Side-chain replacements in a minibinder against an SCP domain-containing protein

The target is an SCP domain-containing protein from Planctomycetaceae.

Target sequence: MRISRTWSVVACGLFALAVFGQEPANALQQVPGSATSKQQVLIKKLHEAHSAARDERGLVGSRLVSEISRDAQKHADWMAATGQFVHSEMGYWEVIQTGPQTPQKAIEGWLESQAHREILMSGAEIGFGFAESNGVAYWVGLVR

Starting binder sequence: MARYRFEFRDAKDPSRVATVELDLPAPFPPRSIVASAVARGRIDLDPRTGRIADRGYVLERIEQL

Computed backbone of the complex, before any changes:
């Protein structure tokens, strides 16, 4: 039986470059807490509604921080995937709810609760997350 | 145990809102949205005893305090 080993050395060098280019890309395709385009729009609208509520109370808006939004989105995704509605164990001040269908109603809902209103009026940095499963929306806000 | 706030709205008169706060085992049921959908047709929670006798209310949102 003949073995075609001689060309493998040359092709291995060029083939290795092509193989390496694909493996790293696949390993990076999903970062936990990454928001879809729809989720990014809703996060921006949540921040706009939150900033407006702070402005009404004489406060400057909190800074929307991508890292905090990734953490909020991770928890929203977990609640949507598991159906478990519970606060995370992260070190933020946290507001969560389910039921509202718009970012404006989500912010208004949290402001109706004194404890959550105090959280939203606190801190200098905020992030938001939103996930939906089986027609059910989960809203998360994290304050630092 | 964790504290949850439920908000209900009268389907016929949107200005009528009822809220109930309850201490429940956490996490609040594995299918909390399923539980809220079942409650839409009949709400039997009184704010002092955990029952609402008015059948016209629809659960709109749940938050954990």
């Amino acid at each position: 039986m003949r073995i075609s080993r001689t060309w493998s050395v040359v092709a291995c060098g060029l083939f290795a470059l092509a193989v390496f280019g694909q493996e790293p890309a696949n390993a990076l395709q999903q970062v936990p807490g990454s928001a879809t385009s729809k989720q990014q729009v809703l996060i921006k609208k949540l921040h706009e509604a939150h900033s407006a509520a702070r402005d009404e109370r004489g406060l400057v808006g909190s800074r929307l921080v991508s890292e905090i939004s990734r953490d909020a989105q991770k928890h929203a995704d977990w609640m949507a995937a598991t159906g478990q509605f519970v606060h995370s164990e992260m070190g933020y001040w946290e507001v969560i709810q389910t039921g509202p269908q718009t970012p404006q109603k989500a912010i208004e809902g949290w402001l109706e609760s004194q404890a959550h209103r105090e959280i939203l009026m606190s801190g200098a940095e905020i992030g938001f997350g939103f996930a939906e499963s089986n027609g059910v929306a989960y809203w998360v806000g994290l304050v630092r | 145990m964790a504290r949850y706030r439920f908000e209900f709205r009268d389907a016929k008169d949107p200005s009528r809102v009822a809220t109930v706060e309850l201490d429940l085992p956490a996490p609040f049921p594995p299918r909390s949205i399923v539980a809220s959908a079942v409650a839409r047709g009949r709400i039997d929670l009184d704010p002092r005893t955990g029952r609402i006798a008015d059948r016209g209310y629809v659960l709109e949102r749940i938050e954990q305090l």

All structures and binding outcomes described here are predicted, and none has been measured.

The mutant I62->H/E63->S ranks worse than the starting design, which remains the baseline. In the starting binder's third strand, I62 lies against target F85 and T98 and pairs with the T98 backbone, while E63 contacts target Q97 and hydrogen-bonds to target H116. The mutant cannot be placed reliably. A polar histidine and a short serine may cover these surfaces less well, but their effects cannot be separated.

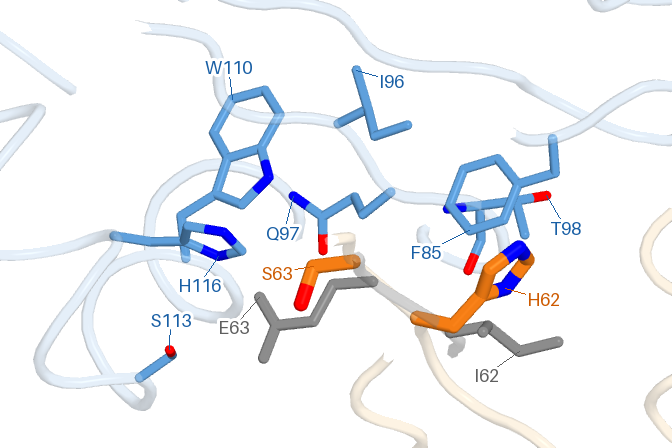
Binder I62->H/E63->S near target F85, Q97, T98 and H116, with old side chains gray, new ones orange and target residues blue. Dashes in these pictures mark polar contacts in a single prediction; the text follows the consensus of the predictions, so the two can differ.

Y4->F/I33->V is a far poorer predicted binder and is dropped. Binder Y4, in the first strand, rests on target F85 and hydrogen-bonds to its backbone, whereas I33, in the binder's first helix, has no consistent partner. No dependable complex emerges for the mutant. Removing the tyrosine hydroxyl could cost that hydrogen bond, and the smaller valine could loosen packing around the helix.

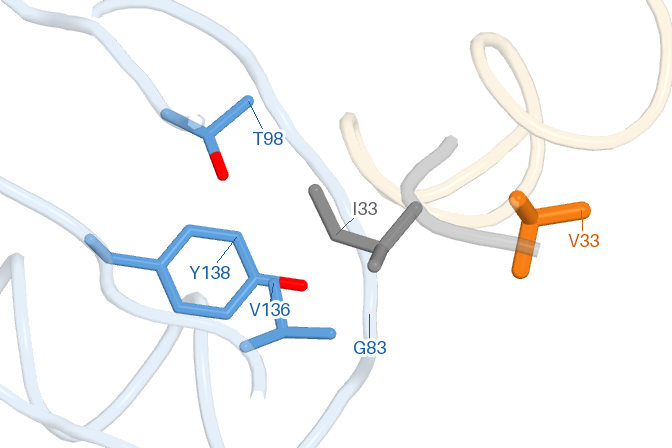
Binder I33->V with target G83, T98, V136 and Y138.

With E7->R/I33->F, the design ranks worse, and the baseline stands. Binder E7, in the first strand, sits near the like-charged target E112, so arginine might be expected to relieve a repulsion. The mutant's placement is too uncertain to show this. A bulky ring at binder position 33 may outweigh any benefit.

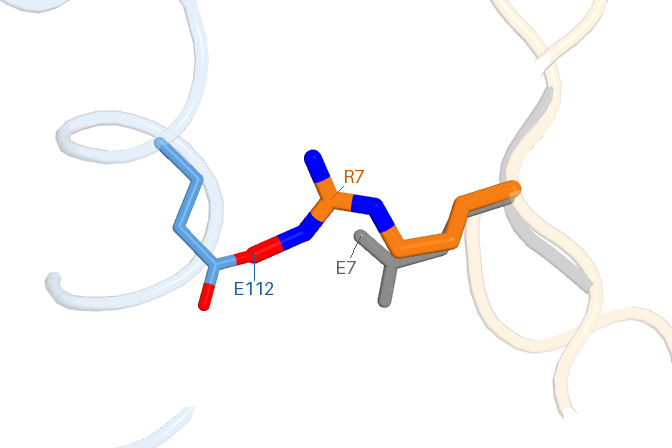
Binder E7->R beside target E112.

P29->S/Q64->L ranks better and becomes the baseline. Binder loop position 29 only grazes target G83, before and after. In the third strand, binder L64 keeps the glutamine's contacts with target V86, H87 and I96 and adds F85, while giving up a side-chain hydrogen bond to the H87 backbone. Leucine plausibly suits this largely nonpolar patch. As the binder resettles, its I33 reaches target F85, its E63 trades target Q97 for a hydrogen bond to S113, and its Y4 loses the bond to the F85 backbone.

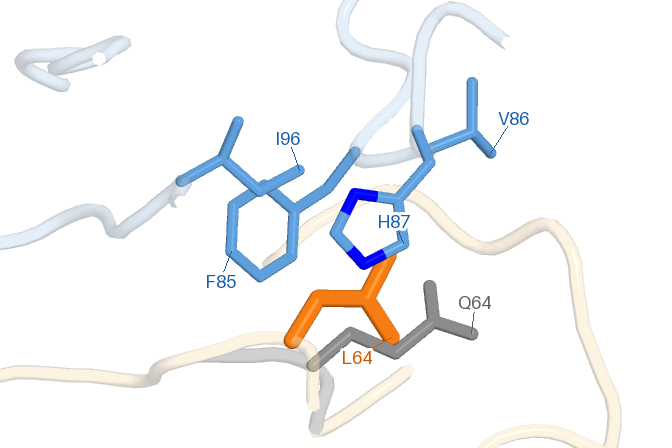
Binder Q64->L among target F85, V86, H87 and I96.

The pair Y57->F/L64->R gives a poorer predicted binder and is not kept. Binder position 57, in the third strand, has no lasting contact with either ring. Binder R64 still meets target F85, H87 and I96 and gains backbone pairing with I96, but loses V86 and the hydrogen bond to H87. A charged group probably fits this patch less comfortably than leucine.

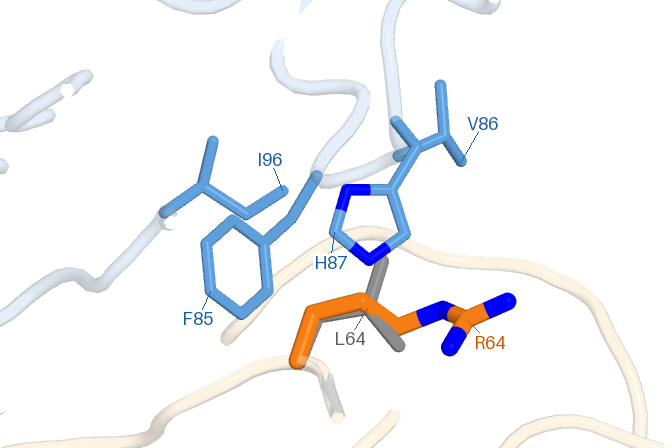
Binder L64->R among target F85, V86, H87 and I96.

F28->N/R31->A ranks about level with the baseline, which is retained. Binder loop residue 28 keeps its backbone pairing with target F85, and the asparagine adds contact with target Q84. In the binder helix, alanine gives up the contact and hydrogen bond that R31 makes with target V19. Either both original side chains are dispensable, or a gain offsets a loss.

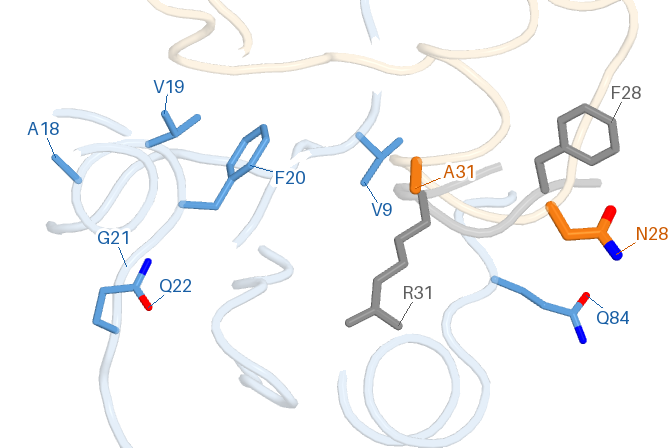
Binder F28->N/R31->A with target A18, V19, F20 and Q84.

R31->H/L59->S ranks far worse and is discarded. In the baseline, binder R31 engages target V19, and binder L59, in the third strand, leans on target F15. The mutant has no trustworthy binding geometry. Since the preceding mutant tolerates losing R31, the likelier cause is a small polar serine failing to cover F15, although histidine may bring its own penalty.

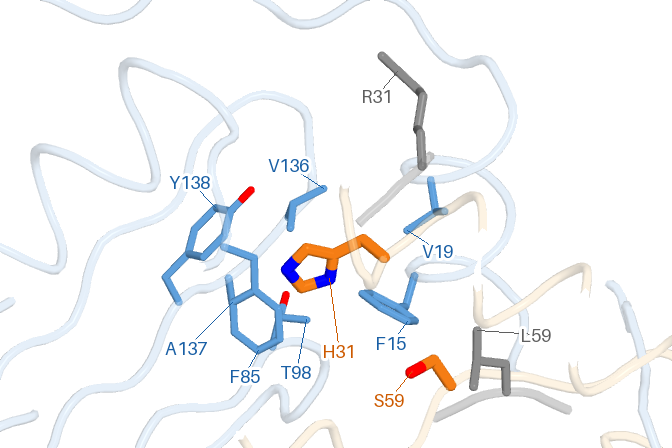
Binder R31->H/L59->S with target F15, V19, F85 and T98.

The mutant G50->T/I62->L is a much poorer predicted binder, leaving the baseline unchanged. Binder G50 is a loop residue without a regular partner, while binder I62 sits among target F15, F85 and T98. The mutant complex is too uncertain to interpret. Leucine may fit the strand and its surroundings less well than the beta-branched isoleucine, or threonine may strain a loop that needs glycine's flexibility.

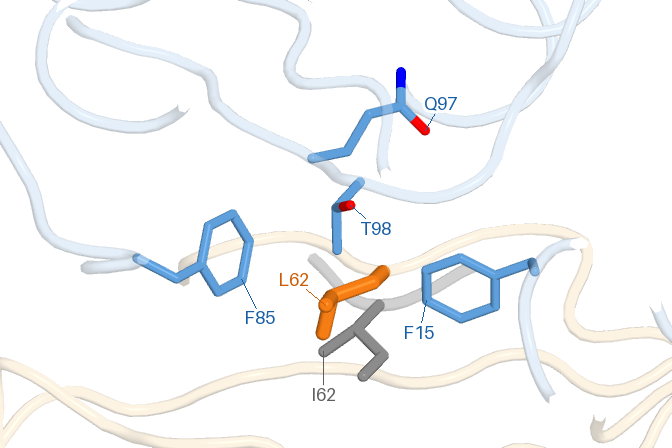
Binder I62->L with target F15, F85, Q97 and T98.

Introducing R31->Y/D44->H makes the design rank worse, and neither replacement is kept. Binder Y31 loses the arginine's interactions with target V19, and binder H44, in a loop, loses a marginal contact with target I3. Alanine at position 31 also gives up V19, without an overall penalty, so these contacts do not readily explain the result.

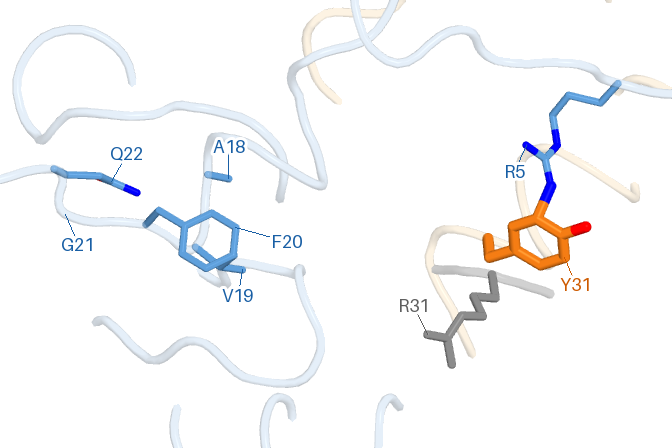
Binder R31->Y near target A18, V19, F20 and G21.

E63->L/L65->F is a better predicted binder and is adopted as the baseline. Binder L63 gives up the glutamate's hydrogen bond to target S113, keeps H116, and adds Q97 and W110. At the binder's C terminus, where leucine only brushes the surface, F65 lies against target A115 and H116, and its backbone hydrogen-bonds to target H87. Broader nonpolar coverage around H116 is a reasonable explanation, with neither replacement isolated. The binder also moves: its R5 bonds to the backbone of target E112, while its R61 loses the salt bridge to that residue.

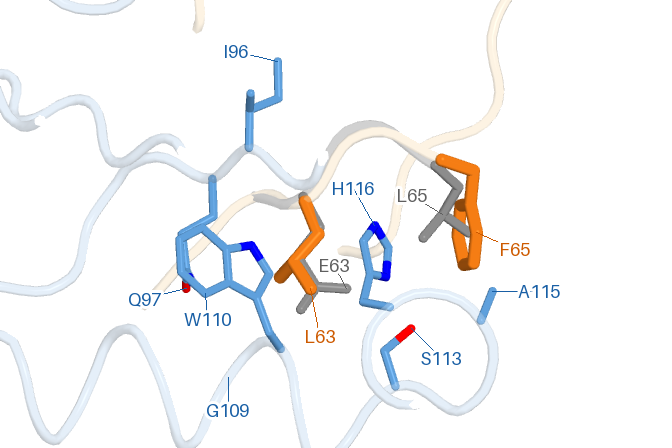
Binder E63->L/L65->F with target Q97, W110, S113, A115 and H116.

E60->Y/R61->M ranks far worse and is set aside. In the binder's third strand, Y60 lies against target K105, which the glutamate only skims. Binder M61 keeps contact with target P100 and G109 but lacks the arginine's hydrogen bonds to Q97 and the K105 backbone. Binder R5 also disengages from target E112 and S113. Removing both polar side chains, including an acid near a lysine, may be too costly here.

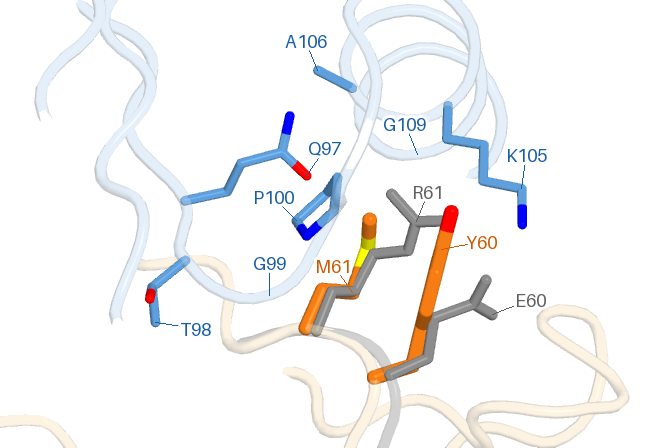
Binder E60->Y/R61->M with target Q97, P100, K105 and G109.

With P27->Q/R61->Q, the design ranks better, and both replacements enter the baseline. Each reduces direct contact: binder loop residue 27 leaves target V86 and merely brushes F85, while binder Q61 retains only target P100. The benefit may come from the accompanying repositioning, which brings binder F28 against target Q84 and V86 and pairs the backbones of binder L64 and target I96.

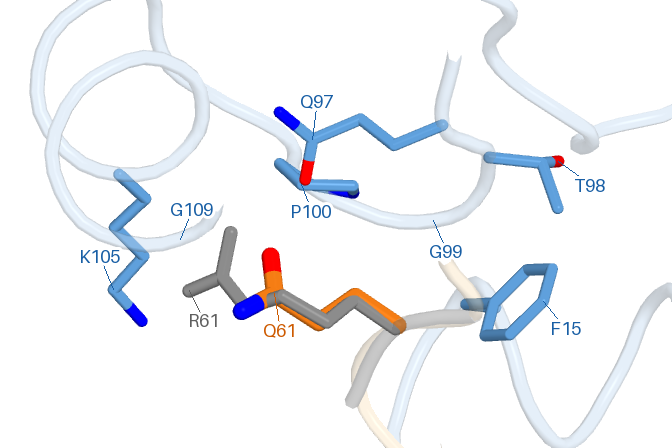
Binder R61->Q with target Q97, P100, K105 and G109.

E7->R/S36->A leaves the ranking essentially unchanged and is not carried forward. Whereas binder E7 only grazes target G109, R7 forms salt bridges with target E108 and E112. Binder helix position 36 stays without a partner. The new charge pairs may be offset by lost hydrogen bonds, between binder R5 and target E112 and between binder L64 and target I96. This tolerance of R7 casts suspicion on I33->F in the earlier pair, though the baselines differ.

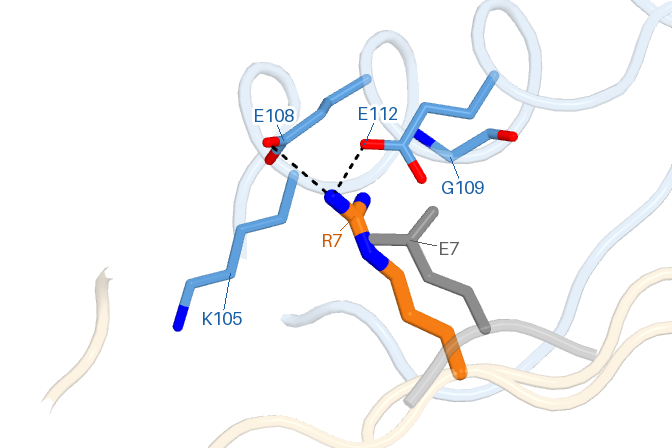
Binder E7->R with target K105, E108, G109 and E112.

The combination D46->I/L63->F yields a far poorer predicted binder and is dropped. Binder loop residue 46 loses faint contacts with target S4, R5, T6 and S8. Binder F63 keeps target Q97 and W110 but exchanges H116 for G109, and binder Y4 comes away from target F85. The ring may be too large for the space that leucine fills, displacing the binder.

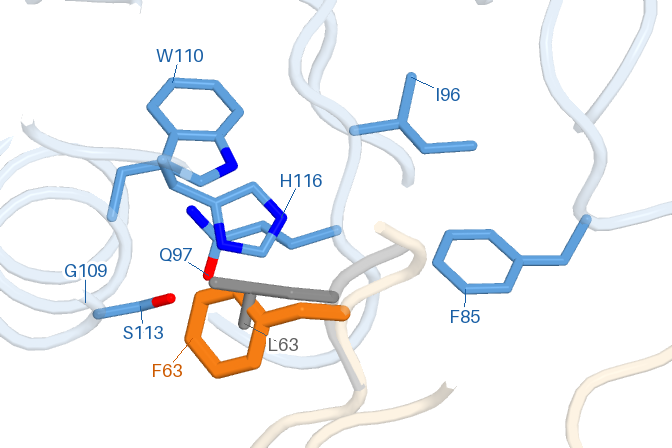
Binder L63->F with target Q97, G109, W110 and H116.

D46->L/F65->L ranks worse, so the baseline holds. Binder position 46 again loses its light contacts. Binder L65 still meets target H116, but loses A115 and the hydrogen bond to H87. This suggests that the broad aromatic ring seats the binder's terminus more effectively.

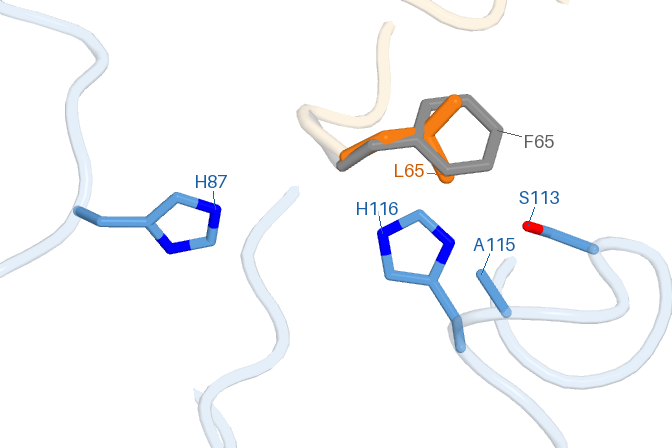
Binder F65->L with target H87, S113, A115 and H116.

F28->H/D46->V is a comparable predicted binder and does not displace the baseline. Binder H28 preserves the backbone pairing with target F85 and adds a hydrogen bond to Q84, while losing V86. Binder V46 makes no persistent contact. Because D46 can apparently be spared, the replacements at binder positions 63 and 65 are the likelier causes of the two preceding declines.

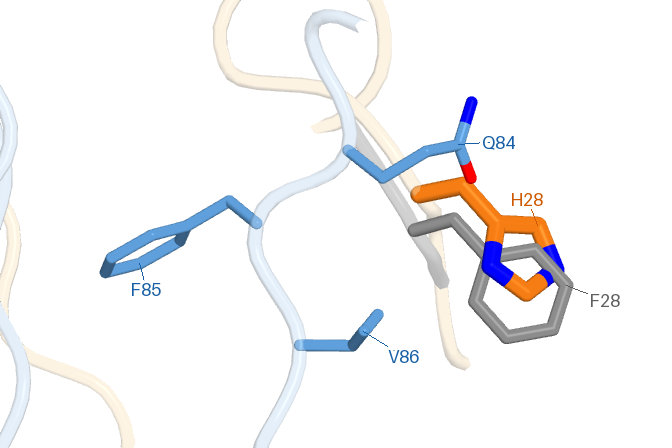
Binder F28->H with target Q84, F85 and V86.

The best design overall carries P27->Q/P29->S/R61->Q/E63->L/Q64->L/L65->F. It ranks far better than the starting design, and its interface is predicted with confidence.

Final binder sequence: MARYRFEFRDAKDPSRVATVELDLPAQFSPRSIVASAVARGRIDLDPRTGRIADRGYVLEQILLF

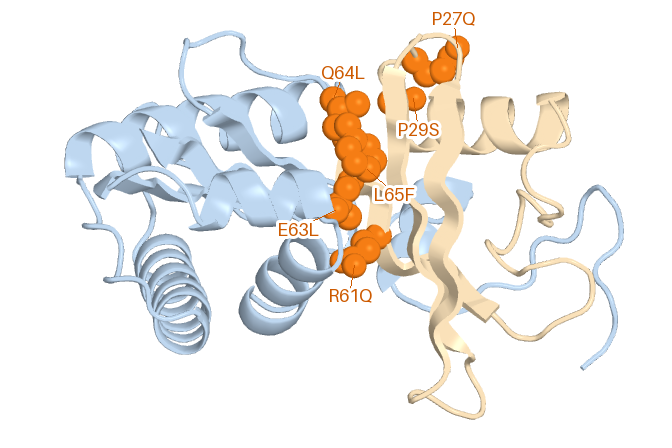
The whole final complex, with the target pale blue, the binder pale orange and side chains that differ from the start as orange spheres.

The predictions favor a binder whose third strand pairs with the target backbone at I96 and T98 and ends in well-fitted nonpolar side chains. These are isoleucine at 62 against target F15, F85 and T98; leucine at 63 against target Q97, W110 and H116; leucine at 64 against target F85, V86, H87 and I96; and phenylalanine at 65 against target A115 and H116. Binder L59 also covers target F15, while binder Y4, P30 and I33 gather around target F85. Binder position 28 pairs with the F85 backbone whether it holds phenylalanine, asparagine or histidine. Polar residues are favored at binder positions 60 and 61, where the final glutamate forms a salt bridge with target K105 and the glutamine meets target P100.

Because the replacements come in pairs, individual preferences remain inferences. With that caution, the predictions disfavor serine at binder position 59, histidine or leucine at 62, phenylalanine at 63, arginine at 64 and leucine at 65, as well as Y4->F/I33->V and E60->Y/R61->M. Added salt bridges to target E108 and E112 bring no evident gain in predicted binding.